Minibinder mutants against a bacterial YdhG-like domain-containing protein

The target is a YdhG-like domain-containing protein from Bacteria.

Target sequence: MEPAEQIDKMIEEHPDWRGEALAEARRIILGVDSGITEHWKYMGAPVWECDGPLVVGNIFKSKVKLGFMYGAQLDDPSGLFNGELKGNQRRSYELYEGDQIDADGLAGLVKAGIERNRSK

Starting binder sequence: SKLEEYLKVEAELEKATFPELKELAREFVRKGSSKEEAIEVLAKEMRRLAKEKGFKFPKSMSAELIKIFFYTFAETVVDIVYDEAAQ

Predicted complex (target, then binder):
């Protein structure tokens, strides 16, 4: 099964605010750069890459988590990172019921991740 | 392809280590440890288990990619276990 189909199924299996949030995040991420590819890794998680790792998505009972795999190296001018703040590698943008995604901020973080990957 | 080769090795190692890593994460939950502490320990334990089990990463896979793989899977396992405990 192709990664895109796996991600589609994950969204369909959560027909609530979590599936909607993941679908919106996916659209924003993919819209940043046509070179972004979708993958299915880590025992069942969507992963977005562009010239290297960018974002892993997860749906949990009370939150949707967007883990930025090199987040500690990225500037976060919009202040979206609210999880894994003490880690050396990752940062996460964690969404809860009632939250709205900051589309421009998320796109900015994704763009920064791509720039970081291309500088290596 | 290189991507297909990486995915295969990663999937095999994830499957081979998931039960042990899951139990280790549960110990951290029982102790009331932070997720950050658990992730660090699980990533190191996964690396140890990979060596013990004789797993070989492709030569084309950089040390940085291997490190990100260990930490990301460790975090996934910790998130699963800590989410279960919060229910």
């Amino acid at each position: 099964m192709e990664p895109a189909e796996q991600i589609d199924k994950m969204i369909e299996e959560h027909p609530d605010w979590r599936g909607e949030a993941l679908a919106e995040a996916r659209r924003i991420i993919l819209g940043v750069d046509s070179g972004i590819t979708e993958h299915w890794k880590y025992m069942g998680a969507p992963v977005w890459e562009c010239d290297g790792p960018l974002v892993v998505g997860n749906i949990f009972k009370s939150k949707v988590k967007l883990g930025f795999m090199y987040g500690a190296q990225l500037d976060d001018p919009s202040g979206l990172f609210n999880g894994e703040l003490k880690g050396n590698q990752r940062r996460s943008y964690e969404l809860y019921e009632g939250d709205q995604i900051d589309a421009d901020g998320l796109a900015g973080l994704v763009k920064a991740g791509i720039e970081r990957n291309r500088s290596k | 392809s290189k991507l297909e080769e990486y995915l295969k090795v990663e999937a095999e190692l994830e499957k081979a280590t998931f039960p042990e890593l899951k139990e280790l994460a549960r110990e951290f939950v029982r102790k009331g440890s932070s997720k950050e502490e658990a992730i660090e320990v699980l990533a190191k334990e996964m690396r140890r288990l990979a060596k013990e089990k004789g797993f070989k990463f492709p030569k084309s896979m950089s040390a940085e990619l291997i490190k990100i793989f260990f930490y990301t899977f460790a975090e996934t396992v910790v998130d699963i276990v800590y989410d279960e405990a919060a229910q």

All structures and binding outcomes here are computed predictions, with no experiment behind them.

Mutant 1 is E10→M, in the binder's first helix, where E10 forms a salt bridge with target K41. It is predicted to engage the target far less strongly than its parent, the starting design. No reliable bound arrangement emerges. Methionine cannot pair with the lysine's charge, which suggests that this bridge helps anchor the helix. E10 stays.

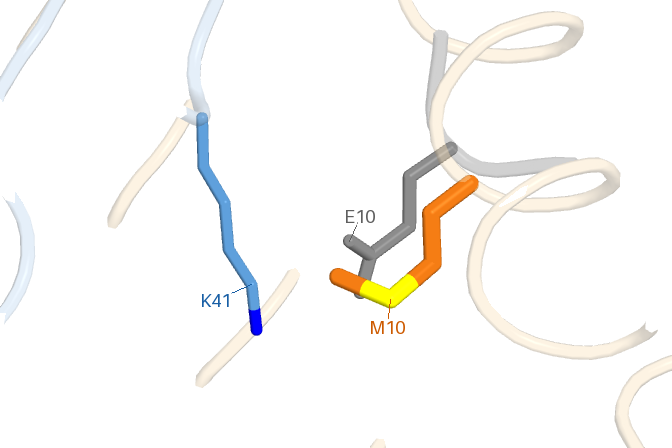
E10→M beside target K41, with the old side chain in gray, the new one in orange and the target in blue. Only one of the repeated predictions is pictured each time, with dashes for its possible hydrogen bonds; a bond that most other predictions lack is treated as absent in the text.

Mutant 2 is E36→K, in the second helix, where E36 only grazes target E84. Predicted binding strength seems higher than for the parent. The new lysine lies against target K86. That contact offers no charge attraction, so the benefit may come from removing an acid near target E84. This mutant becomes the parent.

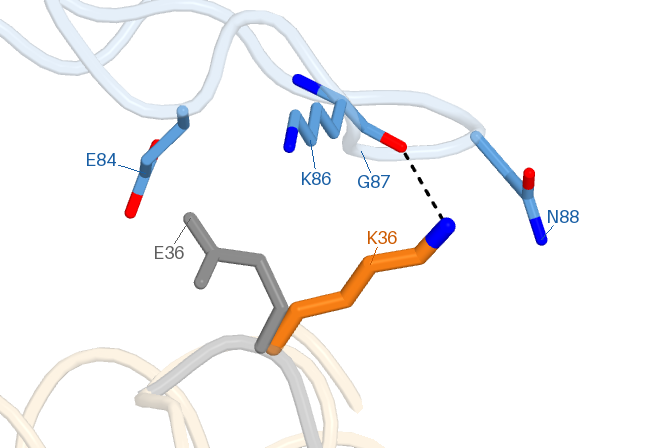
E36→K with target E84, K86, G87 and N88.

Mutant 3 is L65→R, in the third helix, where L65 rests on target P53. The computed change in binding is a large increase. Arginine forms a salt bridge with target E49, despite sitting near the positive target K41. Binder L7, E10 and I68 gain packing against target H39, K41 and R90, respectively, while binder Q87 leaves target K61. The long cationic side chain probably helps by reaching an acid that leucine cannot use. R65 is carried forward.

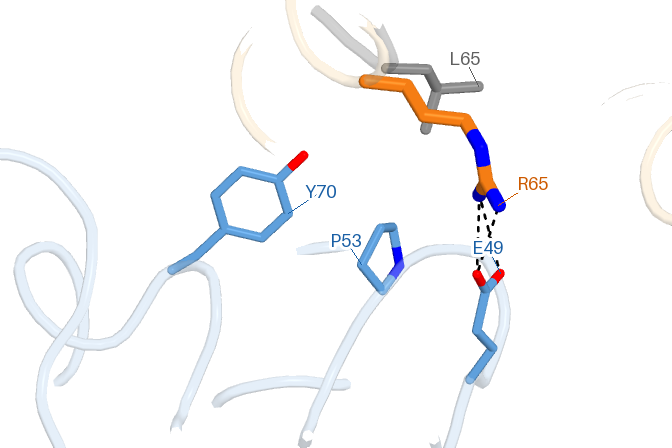
L65→R with target E49, P53 and Y70.

Mutant 4 is F18→Y, in the first helix, where F18 leans on target M43. In the model it engages the target about as strongly as the parent. Tyrosine keeps the same contact, so the ring likely does the work and the hydroxyl adds little. The parent is unchanged.

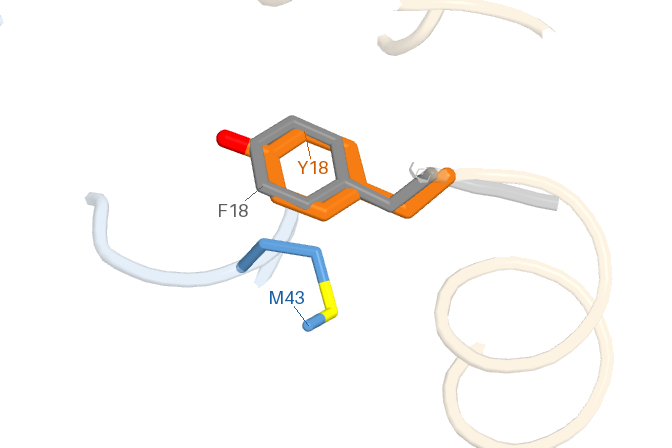
F18→Y next to target M43.

Mutant 5 is E14→F/F18→Y. In the first helix, E14 hydrogen-bonds to the backbone of target Y42 and lies against target Y42 and M43, while F18 touches the same methionine. Predicted binding strength is far lower than for the parent, and the binder has no dependable placement. Since F18→Y alone is neutral, the likely cause is E14→F, which removes the hydrogen-bonding group. Neither mutation is kept.

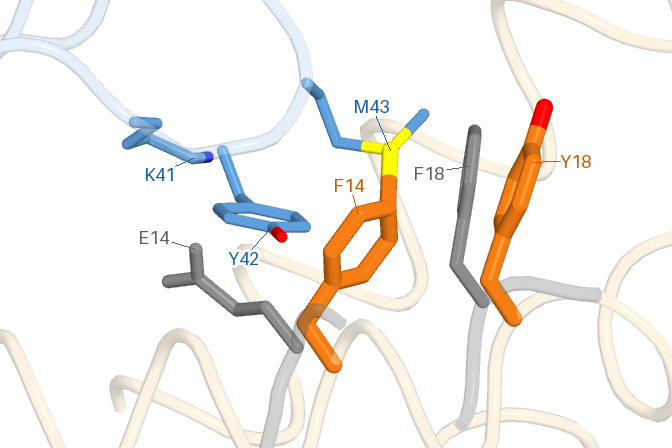
E14→F/F18→Y with target K41, Y42 and M43.

Mutant 6 is I68→L/E75→D, both in the third helix. I68 contacts target M69, Y70, Q89 and R90. E75 bridges to target K65 and R90 and lies against target E84 and R90. The predicted effect on binding is a large decrease. L68 adds target P53, and D75 keeps the salt bridges but stops packing against target E84. Binder D83 and A86 lose backbone hydrogen bonds to target K61, although binder K15 and Q87 gain contacts. The shorter acid may pull the helix out of position, but this pair alone cannot assign the blame. The parent stands.

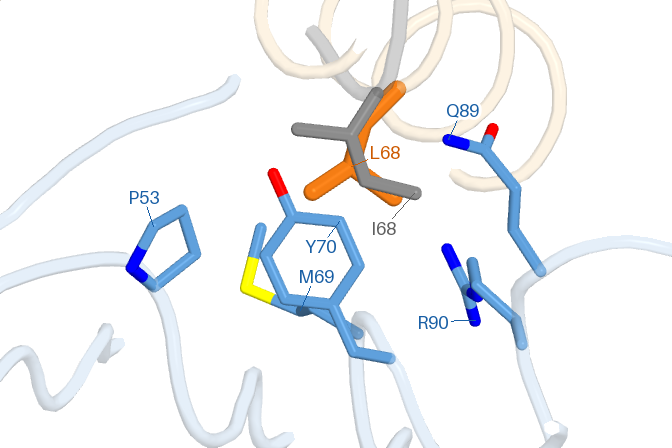
I68→L with target P53, M69, Y70, Q89 and R90.

Mutant 7 is P19→E, at a first-helix position with no persistent target contact. It is expected to engage the target about as strongly as the parent. Glutamate finds no partner either, and any benefit of removing a proline from a helix does not show. P19 stays.

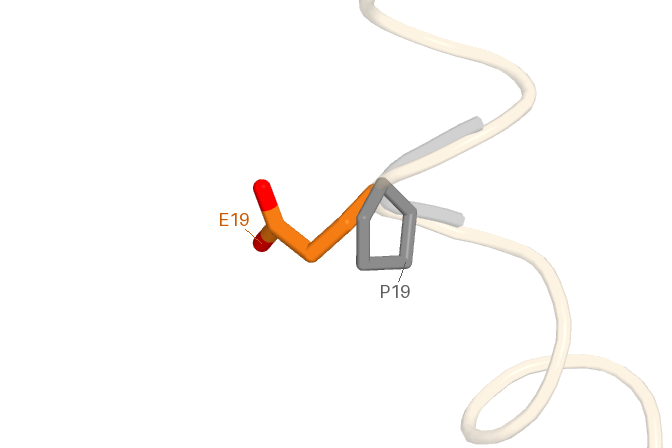
P19→E, with no target residue near enough to draw.

Mutant 8 is I68→L/Y71→D. I68 sits against target M69, Y70, Q89 and R90, and Y71, one turn along, only brushes the last two. Computed binding strength seems level with the parent. L68 again adds target P53, and D71 forms a salt bridge with target R90. Binder E64 gains a hydrogen bond to target Q73, while binder E75 loses its packing against target R90. The mutations could each be neutral or could cancel. The pair is not adopted.

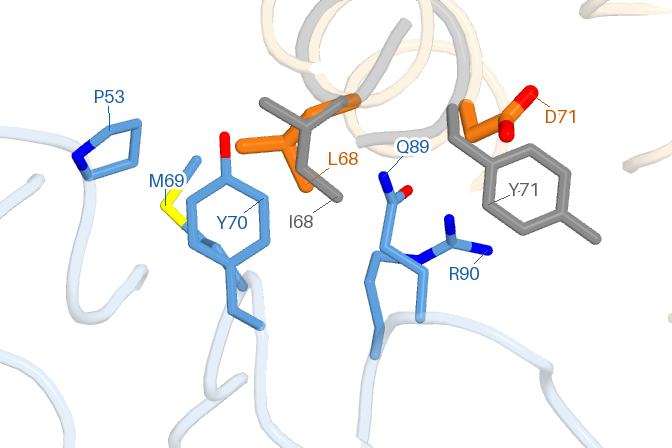
I68→L/Y71→D with target P53, M69, Y70, Q89 and R90.

Mutant 9 is E14→W, replacing the glutamate that hydrogen-bonds to the target Y42 backbone and touches target M43. The modelled change in binding is a large decrease. No trustworthy complex results. Tryptophan cannot accept a hydrogen bond as a carboxylate does, and it is probably too bulky so close to the target loop. E14 stays.

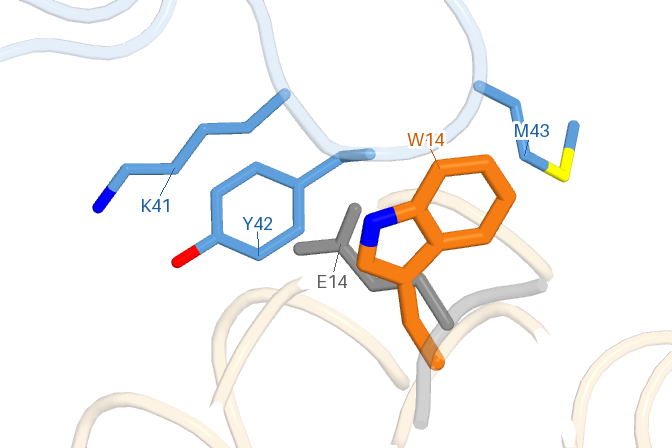
E14→W with target K41, Y42 and M43.

Mutant 10 is I68→L alone, at the position touching target M69, Y70, Q89 and R90. It is predicted to engage the target less strongly than the parent. Leucine picks up target P53 but here loses Q89 and R90, so the β-branched shape of isoleucine seems the better fit. By comparison, E75→D appears to deepen the loss in mutant 6, and Y71→D to offset it in mutant 8. I68 is retained.

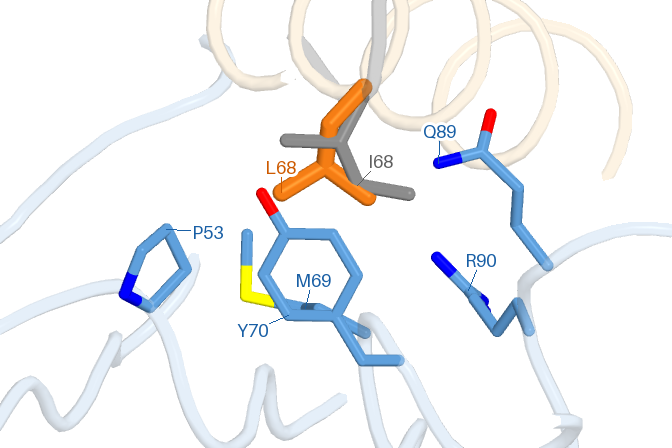
I68→L among target P53, M69, Y70, Q89 and R90.

Mutant 11 is E14→F alone, again at the glutamate that meets target Y42 and M43. Modelled binding strength is far lower than for the parent. The binder again lacks a reliable placement, so this mutation is enough to account for mutant 5. Both aromatic replacements point to a need for a slimmer, polar group against the target backbone. The parent stands.

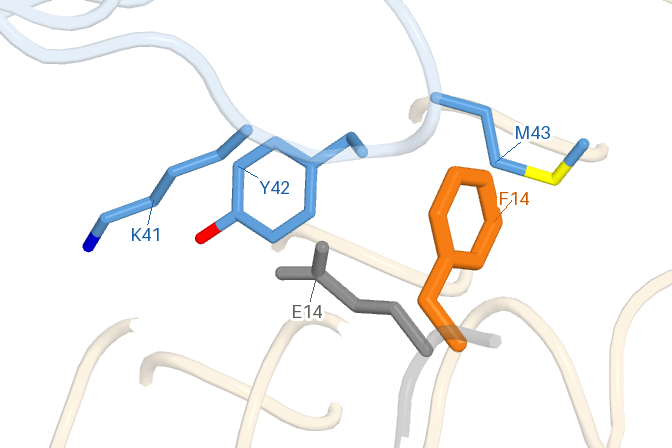
E14→F with target K41, Y42 and M43.

Mutant 12 is M46→G/Y71→D. M46, in the second helix, has no lasting target contact, and Y71 skims target Q89 and R90. The predicted change in binding is an increase. D71 bridges to target R90, binder K67 gains a hydrogen bond to target Q89, and binder T72 gains packing against target M69. G46 has no steady partner. The new charge pair is the likelier cause, in line with mutants 8 and 10, although a contribution from G46 cannot be excluded. Both mutations enter the parent.

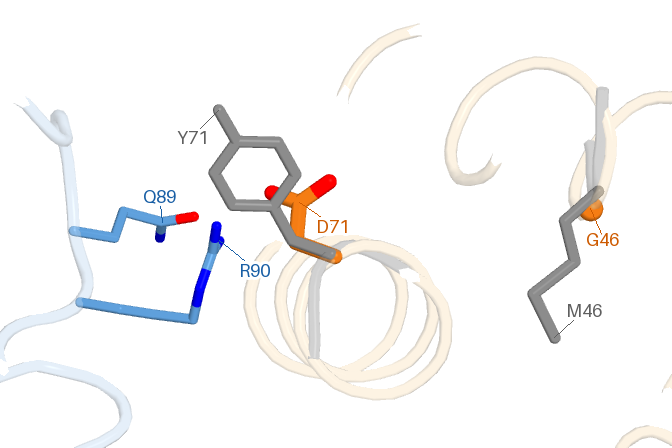
M46→G/Y71→D with target Q89 and R90.

Mutant 13 is E75→R. Binder E75 pairs with target K65 and R90 but also sits near the acidic target E84. In the model this mutant engages the target about as strongly as the parent. R75 bridges to target E84 and brings its positive charge near target R90, which loses its contacts with binder I68 and D71. Binder T72 gains target V56. This patch carries both charges, so the reversal probably trades one set of attractions for another. E75 stays.

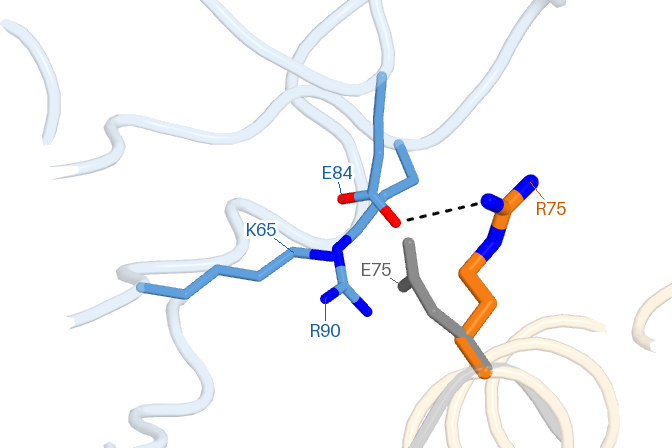
E75→R with target K65, E84 and R90.

Mutant 14 is R65→K. Binder R65 bridges to target E49, close to target K41. Predicted binding strength seems lower than for the parent. The new lysine loses the bridge and only grazes target Y70, while binder L7 and E10 stop packing against target K41. Positive charge alone appears insufficient, and the longer reach and broad guanidinium group of arginine likely matter. R65 is retained.

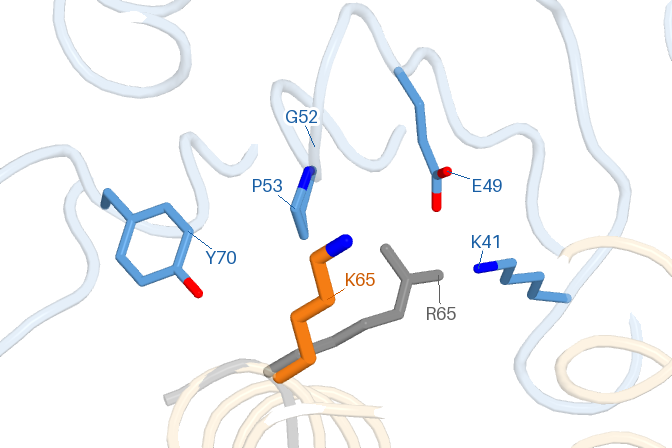
R65→K with target K41, E49, G52, P53 and Y70.

Mutant 15 is E64→V, in the third helix, where E64 lies on target Y70 and pairs with target R116. The computed effect on binding is a decrease. Valine keeps the tyrosine contact but cannot form the salt bridge, and binder E75 loses packing against target E84. The missing charge pair is the simplest explanation. E64 stays.

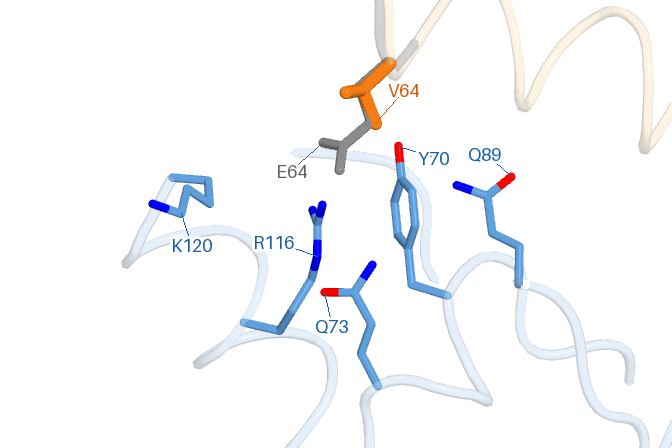
E64→V with target Y70, Q73, Q89, R116 and K120.

Mutant 16 is T72→W/F73→M, in the middle of the third helix. T72 touches target Y42 and M69, and F73 touches target Y42 and M43. It is predicted to engage the target far less strongly than the parent. W72 adds target V56, G67 and R90, M73 loses target M43, and binder F18 gains target Y42. Tryptophan may crowd the interface, or the phenylalanine ring may be missed, and the two effects cannot be separated. Neither mutation is kept.

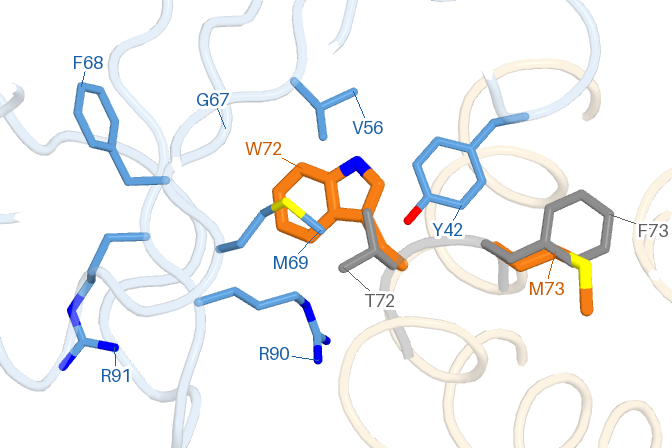
T72→W/F73→M with target residues including Y42, V56, G67, M69 and R90.

Mutant 17 is K67→E, in the third helix, where K67 hydrogen-bonds to target Q89. Expected binding strength seems level with the parent. Glutamate holds no steady contact, which suggests that the hydrogen bond contributes little. The parent is unchanged.

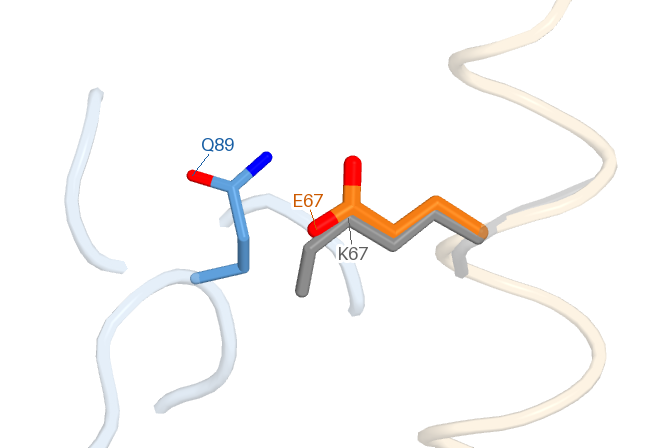
K67→E near target Q89.

Mutant 18 is K67→R, replacing the same hydrogen-bond partner of target Q89. The predicted change in binding is essentially none. Arginine rests against the glutamine without the hydrogen bond, so this position appears to tolerate either charge. K67 stays.

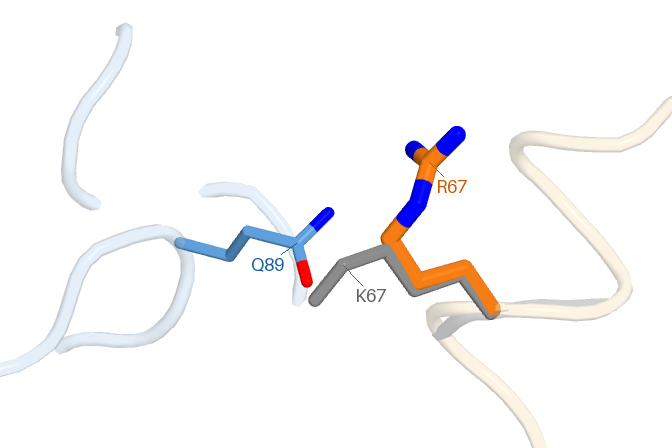
K67→R near target Q89.

The best design overall is mutant 12, which carries E36→K/M46→G/L65→R/Y71→D relative to the start. It is predicted to bind far better than the starting design, and its interface is modelled with confidence.

Final binder sequence: SKLEEYLKVEAELEKATFPELKELAREFVRKGSSKKEAIEVLAKEGRRLAKEKGFKFPKSMSAERIKIFFDTFAETVVDIVYDEAAQ

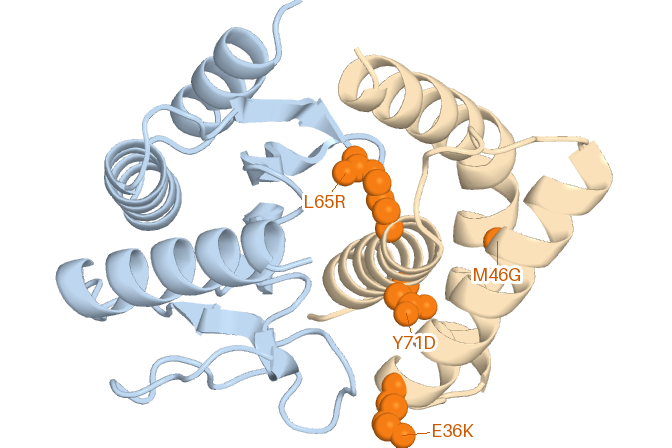
The whole final complex, with the target in pale blue, the binder in pale orange and the side chains that differ from the start as orange spheres.

Against this target, the predictions favor a hydrophobic center surrounded by well-placed charges. On the binder's first helix they favor glutamate at 10, for target K41, and at 14, for the backbone of target Y42. In the center, binder F18, F69, T72 and F73 cover target Y42 and M43, with tyrosine also acceptable at 18, and isoleucine is preferred at 68 against target M69 and Y70. Along the third helix, the predictions favor glutamate at 64 for target R116, arginine at 65 for target E49 and probably aspartate at 71 for target R90. Binder position 75 accepts a long side chain of either charge, and 36 does better with lysine than glutamate. Binder D79 and D83 cover target F60 in the model but are untested, while positions 19 and 67 tolerate the changes tried.

The predictions disfavor methionine at binder position 10, valine at 64, aromatic rings at 14 and the T72→W/F73→M pair. They also disfavor swaps that look conservative, namely R65→K, I68→L and, at least alongside L68, E75→D, which suggests that this surface selects for side-chain reach and shape as well as chemical class.